The target was a DUF7673 domain-containing protein from Pseudomonadota: MNTAALIQLWNVTQIHQGTSGARAAAGVLLGLYNGSRFPFDLTDLRVLDDSNLEAAMEVMRCDASRCQMEVHAWLNRLTGRHDFGQRFEHLAHEWRRKGKCKREYLDPLSPAHITIAAAAPDDAGDAA

The starting binder was an antibody Fv, made of VH and VL chains: VH: QITLKESGPTLVKPTQTLTLTCTVSGFSLTSFPVHWIRQPPGKALEWLGVIYPNGVTDYNAAFMSRLTITKDNSKNQVVLTMNNMDPVDTATYYCARPKPEEPEFSYWGQGTLVTVSS VL: DIQMTQSPSSLSASVGDRVTITCKASQDILLLLAWYQQKPGKAPKLLIYDGSKRATGVPDRFSGSGYGTDFTFTISSLQPEDIATYFCQQFVNNVYTFGQGTKLEIK

A model of the two together, with the target as the first chain:
């Protein structure tokens, strides 16, 4: 997996909420996460800027040809978290994907949105 | 039980082509990627490349001009071919495989030392 | 490419000592760092993955910590069978890079 591209695409969904670019990025990720529940309209790629389109294409290429883990499992490994499955279900719910979200994954998140950045000072949940 | 075993020549002359075979057991080449890694004597491990279940390959950019990895799924064999060998290519060559959800190398062959000299 | 720099290159310690080895990545690799043990004449063995998680069957005396660029590997109480070379390794963006290794000897 091109993890830098995956992180870039994930962060777009968290920072730019409500934009067409964030919706397209979420669509790509949800389609890879579960294409049966969250089908992706390929024409939605047209709304991505060049940088985000390259990231989306790279993530899709790696998942198709070099699959080792699910996209949410990669994000869990990258961060040491265990909640990216829930975060993908919340992403689907937020964008009103009519696929069936798992009820147990819709409990409130803390924090509600998370970006993946360079080295944090600590792994604690609060700023220290 | 998962095993990997490297075989091939132990002595190669400069400019010749090296061909090494990794024979695998306990898993299918249609389910797991296989990597080639080498270690020059007393030096760091160097990742050479990988072949994925679908036959797609990735190579270390430093070697890609002279490196080919192929496989035969029915024979449980992964083949490394390296052209234009030089004395600096003297190393122990390993094949290795990850676990399903862990891209780290959990299973290694014993390795084979290849010496490149006149 | 991401370079991995280990310190020290070699280390001599007594049985029972605490041993610490560091690994620095030239770029942010988040948690995607592994530690391997290689005994003389043997293939490497995975000890630590995700910076701190022990692989199956690895004794509790082996530990790791770190995030981003700076990682630490620790043996809490050195045993005679721990004579080996230790390598860090990263795999961000499907590029596998190893540290140059730390050779551990017992006094």
């Amino acid at each position: 997996m091109n993890t830098a591209a995956l992180i870039q695409l994930w962060n777009v969904t968290q920072i730019h909420q409500g934009t067409s670019g964030a919706r397209a990025a979420a669509g790509v990720l949800l389609g890879l996460y579960n294409g049966s529940r969250f089908p992706f309209d390929l024409t939605d790629l047209r709304v991505l800027d060049d940088s985000n389109l390259e990231a989306a294409m790279e993530v899709m290429r790696c998942d198709a040809s070099r699959c080792q883990m699910e996209v949410h499992a990669w994000l869990n490994r990258l961060t040491g978290r265990h909640d990216f499955g829930q975060r993908f279900e919340h992403l689907a719910h937020e964008w009103r994907r009519k696929g069936k979200c798992k009820r147990e994954y819709l409990d409130p998140l803390s924090p509600a949105h998370i970006t993946i950045a360079a080295a944090a000072p600590d792994d604690a949940g609060d700023a220290a | 039980q998962i095993t990997l075993k490297e075989s091939g020549p132990t002595l190669v002359k400069p400019t010749q082509t090296l061909t090494l075979t990794c024979t695998v057991s306990g898993f299918s080449l249609t389910s797991f990627p296989v990597h080639w890694i080498r270690q020059p004597p007393g030096k760091a491990l160097e990742w050479l490349g990988v072949i994925y279940p679908n036959g797609v390959t990735d190579y270390n950019a430093a070697f890609m001009s002279r490196l080919t990895i192929t496989k035969d799924n029915s024979k449980n064999q992964v083949v490394l071919t390296m052209n234009n060998m030089d004395p600096v290519d003297t190393a122990t060559y390993y094949c290795a495989r990850p676990k399903p959800e862990e891209p780290e190398f959990s299973y290694w062959g014993q390795g084979t030392l290849v010496t490149v000299s006149s | 490419d991401i370079q991995m720099t280990q310190s020290p290159s070699s280390l001599s310690a007594s049985v029972g000592d605490r041993v610490t080895i560091t690994c620095k990545a030239s770029q942010d690799i988040l948690l995607l760092l592994a530690w391997y043990q290689q005994k003389p004449g043997k293939a490497p063995k995975l000890l630590i993955y995700d910076g701190s998680k022990r692989a199956t069957g690895v004794p509790d005396r082996f530990s790791g910590s770190g995030y981003g660029t700076d990682f630490t590997f620790t043996i809490s109480s050195l045993q005679p069978e721990d004579i080996a070379t230790y390598f860090c390794q990263q795999f961000v963006n499907n590029v596998y890079t190893f540290g140059q290794g730390t050779k551990l000897e017992i006094k």

The site combined the target's N-terminal residues, a stretch from Ser65 to Met69, a helix bearing Trp74, Arg77 and Leu78, and a loop around Ala118. VH began against Ser65, Arg66 and Met69, VL faced the N-terminus and the Ala118 loop, and both reached the helix.

Binder residues carry a VH or VL label here, and numbering is sequential along each chain. All structures and binding effects came from computation, not experiment. Each variant was built on, and compared with, the best design so far, called the incumbent.

## Variant 1: VH Y52Q, VL D28L and VL N93L

VH Tyr52 lay against target Arg66, VL Asp28 touched target Ala118, and VL Asn93 hydrogen-bonded to target Thr3 and Ala4. Changing all three was predicted to weaken binding greatly. No reliable pose emerged, and the loss could not be assigned to any one change.

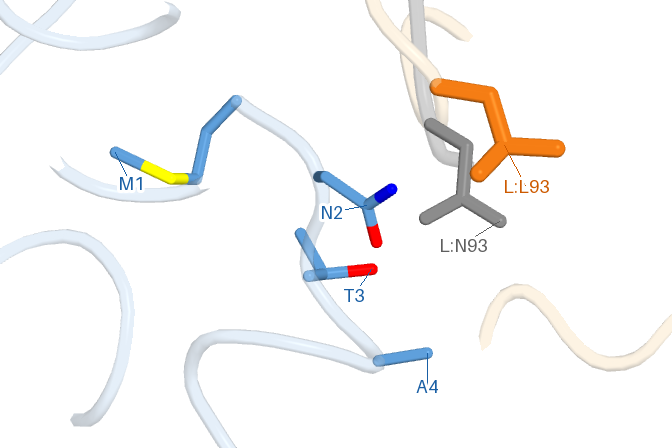
VL N93L near target Met1 to Ala4, with the old side chain gray, the new one orange and target residues blue. In every panel, a dashed line is a polar contact in that particular model; the description keeps to bonds found in a majority of the models.

## Variant 2: VH P103D

In CDR-H3, VH Pro103 rested on target Met69 and Trp74. Aspartate was predicted to be harmless but no improvement, so proline stayed. The new carboxylate formed a salt bridge with target Arg77, and its neighbours gained hydrogen bonds, perhaps offsetting the lost nonpolar packing.

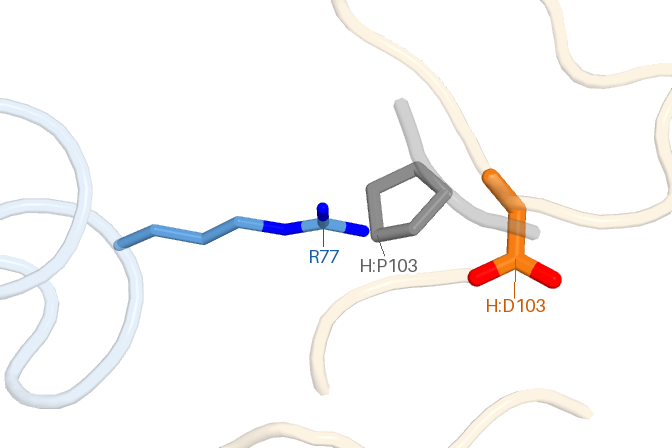
VH P103D beside target Arg77, with the old binder laid onto the new pose.

## Variant 3: VL L31I

VL Leu31, in CDR-L1, contacted target Leu78 and Thr79. Its isomer was predicted to be harmful, and the binder could not be placed with confidence. Isoleucine branches closer to the backbone and may have fitted poorly, though no contacts were available to check this.

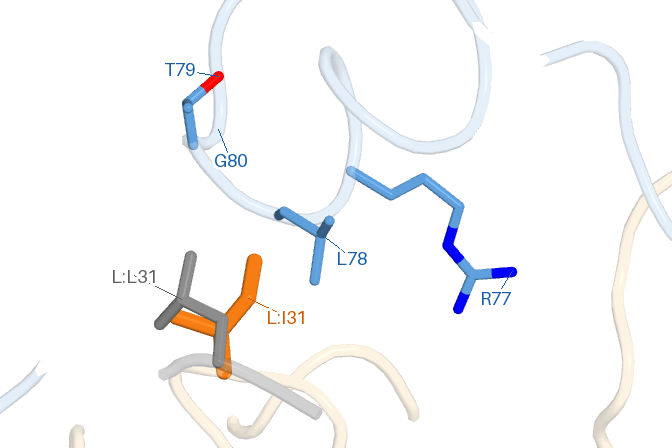
VL L31I near target Arg77 to Gly80.

## Variant 4: VL D28V

This change replaced the CDR-L1 aspartate that touched target Ala118. Valine was predicted to strengthen binding, and the variant became the incumbent. The partner remained the same, suggesting that alanine's methyl group was better matched by a nonpolar side chain than by a charged one.

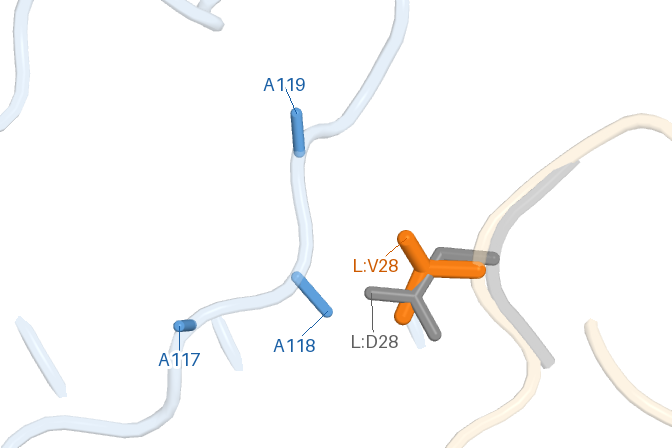
VL D28V beside target Ala117, Ala118 and Ala119.

## Variant 5: VH D58Y

VH Asp58, in CDR-H2, lay against target Arg66 and formed a salt bridge with it. Tyrosine was predicted to be very harmful. No dependable pose remained, plausibly because a bulky, neutral ring could not replace the charge pairing.

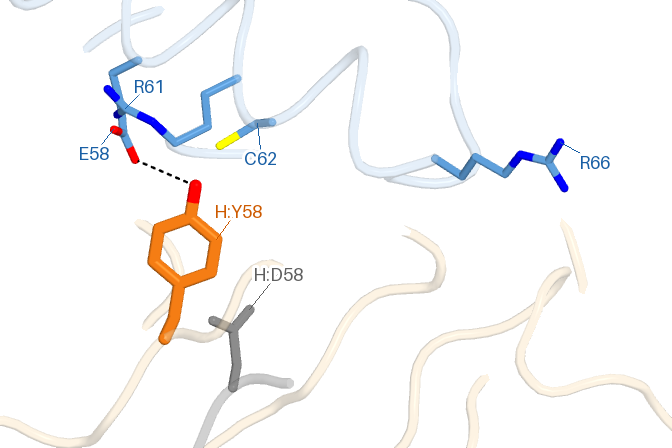
VH D58Y near target Glu58, Arg61, Cys62 and Arg66.

## Variant 6: VL N93L

In the incumbent, VL Asn93 of CDR-L3 hydrogen-bonded to the backbone of target Ala4. Leucine, now tried alone, was predicted to weaken binding. Its backbone bonded to target Thr3, but its side chain could offer no hydrogen bond, so the amide was probably missed.

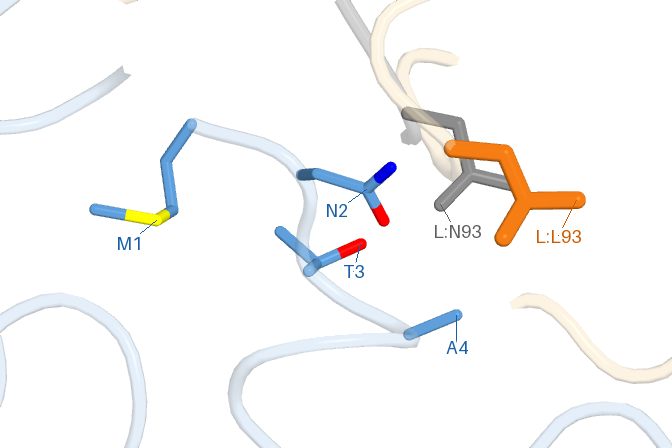
VL N93L beside target Met1 to Ala4.

## Variant 7: VH Y52K

Lysine replaced the CDR-H2 tyrosine that leaned on target Arg66. The change was predicted to be harmful. VH Lys52 instead touched and hydrogen-bonded to target Ser65, while VH Asn54 lost its bond to that serine and VH Asp58 lost its salt bridge. A positive charge near the arginine may have unsettled the whole patch.

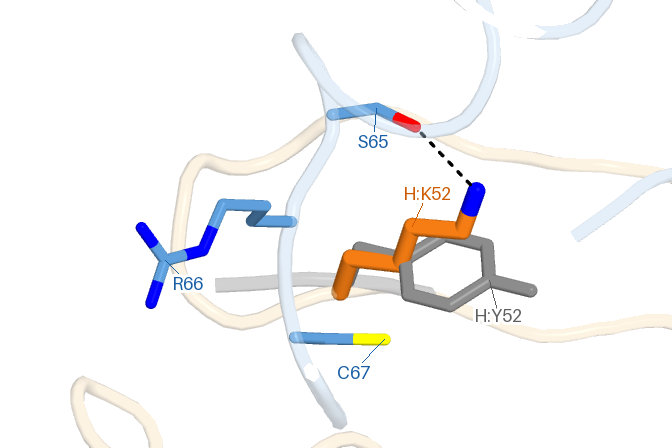
VH Y52K near target Ser65, Arg66 and Cys67.

## Variant 8: VH D58Y, VH E102Y and VL Y96H

VH Asp58 paired with target Arg66, VH Glu102 grazed target Arg77, and VL Tyr96 hydrogen-bonded to target Gln68. Together the changes were predicted to weaken binding sharply, leaving the pose uncertain. VH D58Y had done similar damage alone, so little could be learned about the other two.

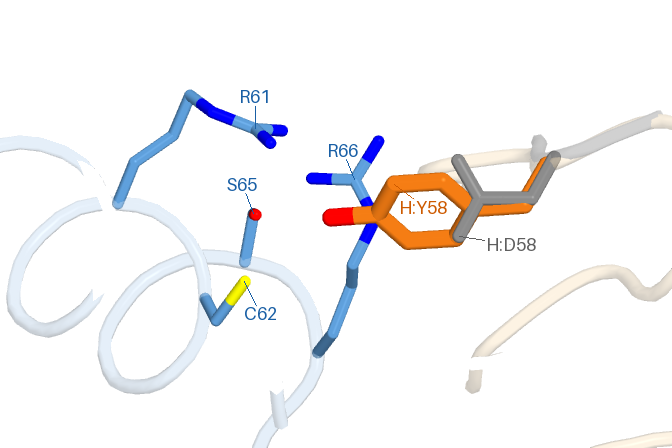
VH D58Y near target Arg61, Cys62, Ser65 and Arg66, with the variant laid onto the earlier design's pose.

## Variant 9: VL L32M

VL Leu32, in CDR-L1, nestled against target Trp74, Arg77 and Leu78. Methionine was predicted to leave binding about the same and was not kept. It reached the same residues, as might be expected of a similarly sized hydrophobic group. Elsewhere, VL Tyr67 gained packing while VL Phe91 lost touch with target Trp74.

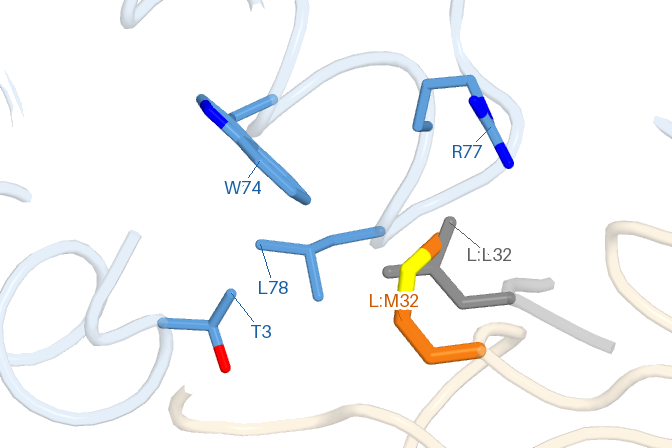
VL L32M among target Thr3, Trp74, Arg77 and Leu78.

## Variant 10: VH Y52W

VH Tyr52, still against target Arg66, gave way to tryptophan. This was predicted to be helpful and joined VL D28V in the incumbent. The larger ring spanned target Arg66 and Gln68, and VH Glu101 now met target Met69. A broad aromatic face probably suited the flat end groups of arginine and glutamine.

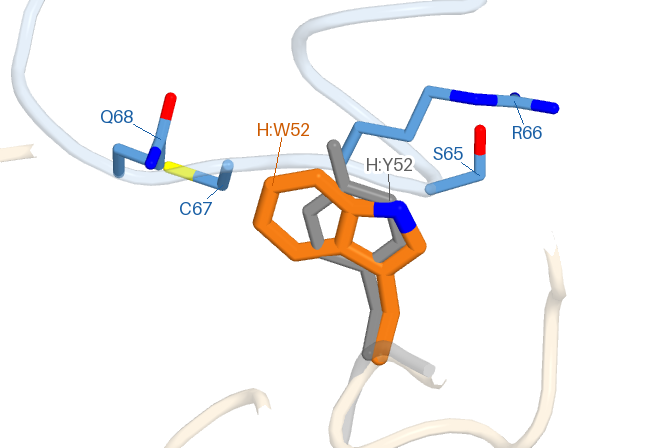
VH Y52W beside target Ser65 to Gln68.

## Variant 11: VL V92F

VL Val92, in CDR-L3, only brushed target Thr3. With phenylalanine, binding was predicted to strengthen, and the change was carried forward. The ring reached target Thr3, Ala4, Ile7 and Leu78. Covering this largely nonpolar patch apparently outweighed the loss of hydrogen bonding between VL Asn93 and target Thr3.

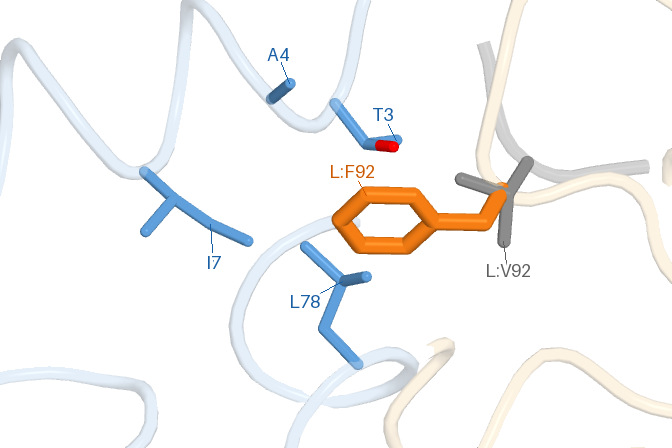
VL V92F among target Thr3, Ala4, Ile7 and Leu78.

## Variant 12: VH T57D, VL L30Y and VL Y96W

VH Thr57 skimmed target Arg66, VL Leu30 touched target Leu78, and VL Tyr96 by now had no consistent partner. The combination was predicted to be helpful, and all three changes entered the incumbent.

VL Tyr30, in CDR-L1, kept target Leu78 and added Ile7 and Ile116 to Ala118. VH Asp57 and VL Trp96 made only glancing contact with target Arg66 and Gln68, respectively. Framework VL Tyr67 also gained a hydrogen bond to the backbone of target Ala117. The wider reach of VL Tyr30 was one possible explanation, but no change was tested alone.

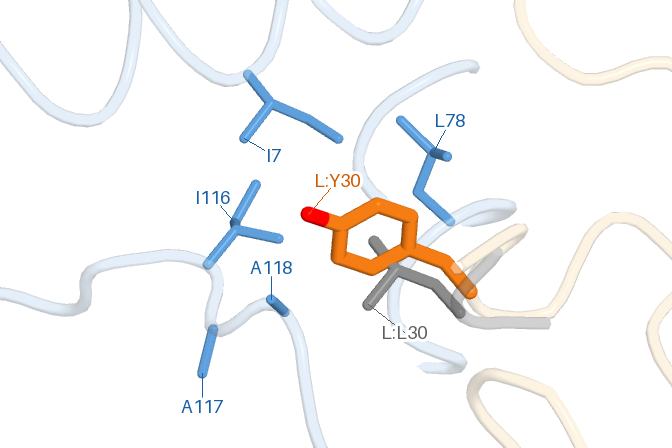
VL L30Y among target Ile7, Leu78 and Ile116 to Ala118.

## Variant 13: VH E102Q

VH Glu102, in CDR-H3, scarcely reached target Arg77. Removing its charge was predicted to make little difference, and the incumbent stood. Glutamine's contact was equally marginal, suggesting that the charge had contributed little.

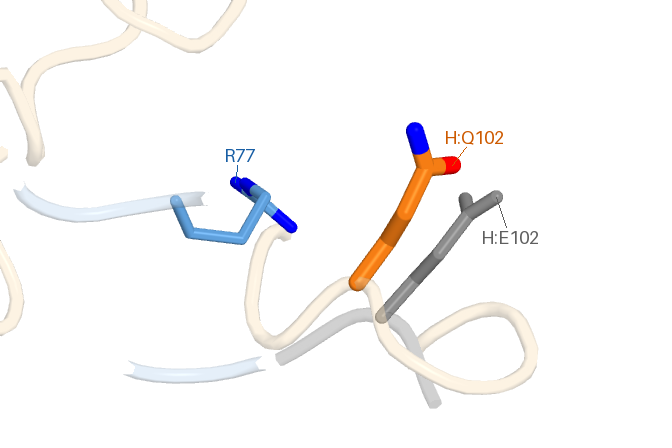
VH E102Q near target Arg77.

## Variant 14: VH P103D

VH Pro103 now lay against target Gln68 as well as Met69 and Trp74. This time aspartate was predicted to weaken binding. It hydrogen-bonded to target Gln68 and retained Trp74, but lost Met69 and lacked the salt bridge seen in variant 2. Lost packing may therefore have gone uncompensated, a reminder that a change's effect can depend on its surroundings.

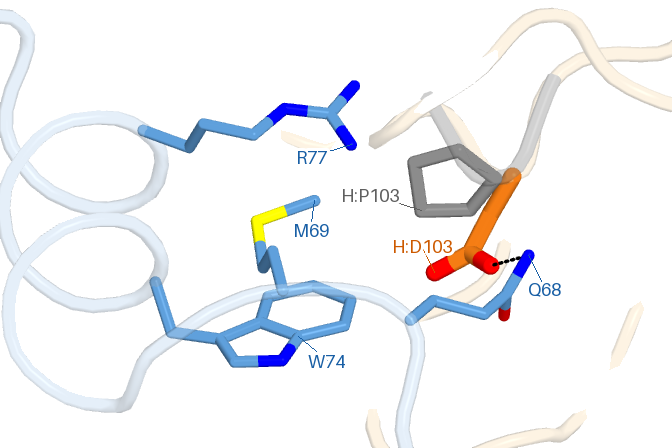
VH P103D among target Gln68, Met69, Trp74 and Arg77.

## Variant 15: VH E102D

VH Glu102, at the fringe of target Arg77, was shortened to aspartate. The change was predicted to be harmless, without benefit, and was not adopted. A salt bridge to that arginine appeared, while VL Asn94 lost a hydrogen bond to target Met1. The arginine already had acidic partners, so another may have added little.

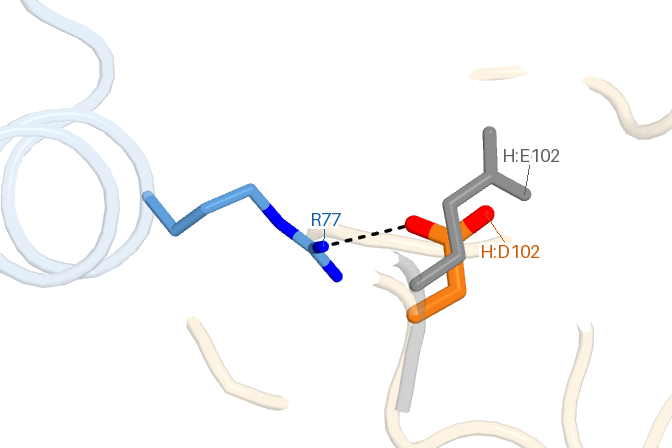
VH E102D beside target Arg77.

## Variant 16: VH W52T

VH Trp52 covered target Arg66 and Gln68. Threonine in its place was predicted to weaken binding severely. It still touched the arginine, but both it and VH Pro103 lost target Gln68. New contacts elsewhere did not compensate, supporting the inference that this position favored a large aromatic surface.

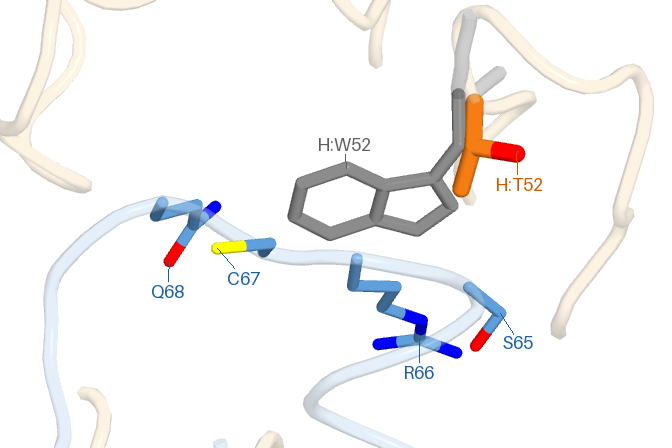
VH W52T near target Ser65 to Gln68.

## Variant 17: VL N94L

VL Asn94, in CDR-L3, hydrogen-bonded to the backbone of target Met1. Leucine was predicted to be roughly neutral, so asparagine remained. The new side chain packed against that methionine, perhaps trading polar contact for nonpolar contact of similar value.

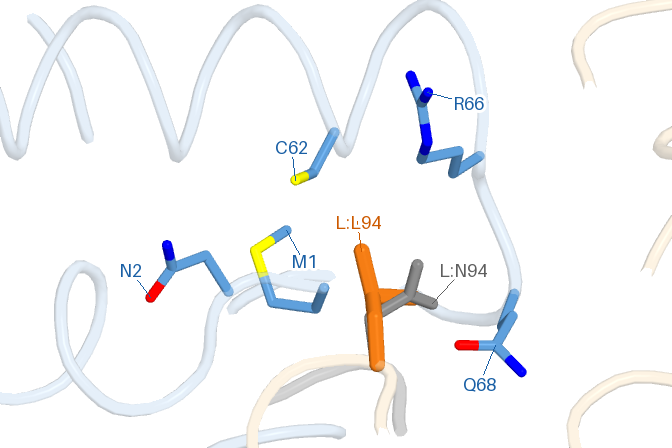
VL N94L near target Met1, Asn2, Cys62, Arg66 and Gln68.

## The final design

The best design overall was variant 12: VH: QITLKESGPTLVKPTQTLTLTCTVSGFSLTSFPVHWIRQPPGKALEWLGVIWPNGVDDYNAAFMSRLTITKDNSKNQVVLTMNNMDPVDTATYYCARPKPEEPEFSYWGQGTLVTVSS VL: DIQMTQSPSSLSASVGDRVTITCKASQVIYLLLAWYQQKPGKAPKLLIYDGSKRATGVPDRFSGSGYGTDFTFTISSLQPEDIATYFCQQFFNNVWTFGQGTKLEIK

It carried VH Y52W and T57D with VL D28V, L30Y, V92F and Y96W. It was predicted to bind far better than the starting design, and its interface was modelled with confidence.

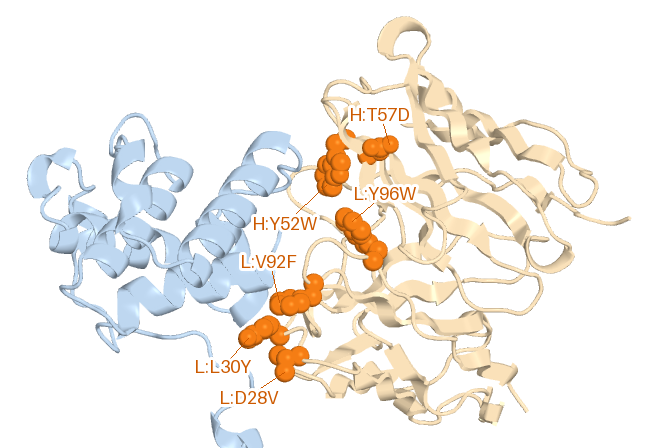
The final complex, with the target pale blue, the binder pale orange and side chains that differ from the start as orange spheres.

The predictions favored broad nonpolar contact from VL: valine at 28 against target Ala118, and phenylalanine at 92 across target Thr3, Ala4, Ile7 and Leu78. VL Tyr30 linked those patches, although its support came only in combination with VH Asp57 and VL Trp96. At target Arg66 and Gln68, the favored arrangement was a large aromatic at VH 52 with an acid at VH 58.

Along the target helix, VL Leu31, VL Leu32, VL Phe91 and VH Pro103 supplied packing, while VH Glu104 and VL Asp50, neither of them varied, paired with target Arg77. An amide at VL 93 suited the target's N-terminal backbone. VH 102, VL 32 and VL 94 tolerated the changes tried.

The predictions argued against lysine or threonine at VH 52, tyrosine at VH 58, isoleucine at VL 31, leucine at VL 93 and, in the final setting, aspartate at VH 103. Overall, they favored extending packing while preserving the salt bridge to target Arg66 over simply adding new charge pairs.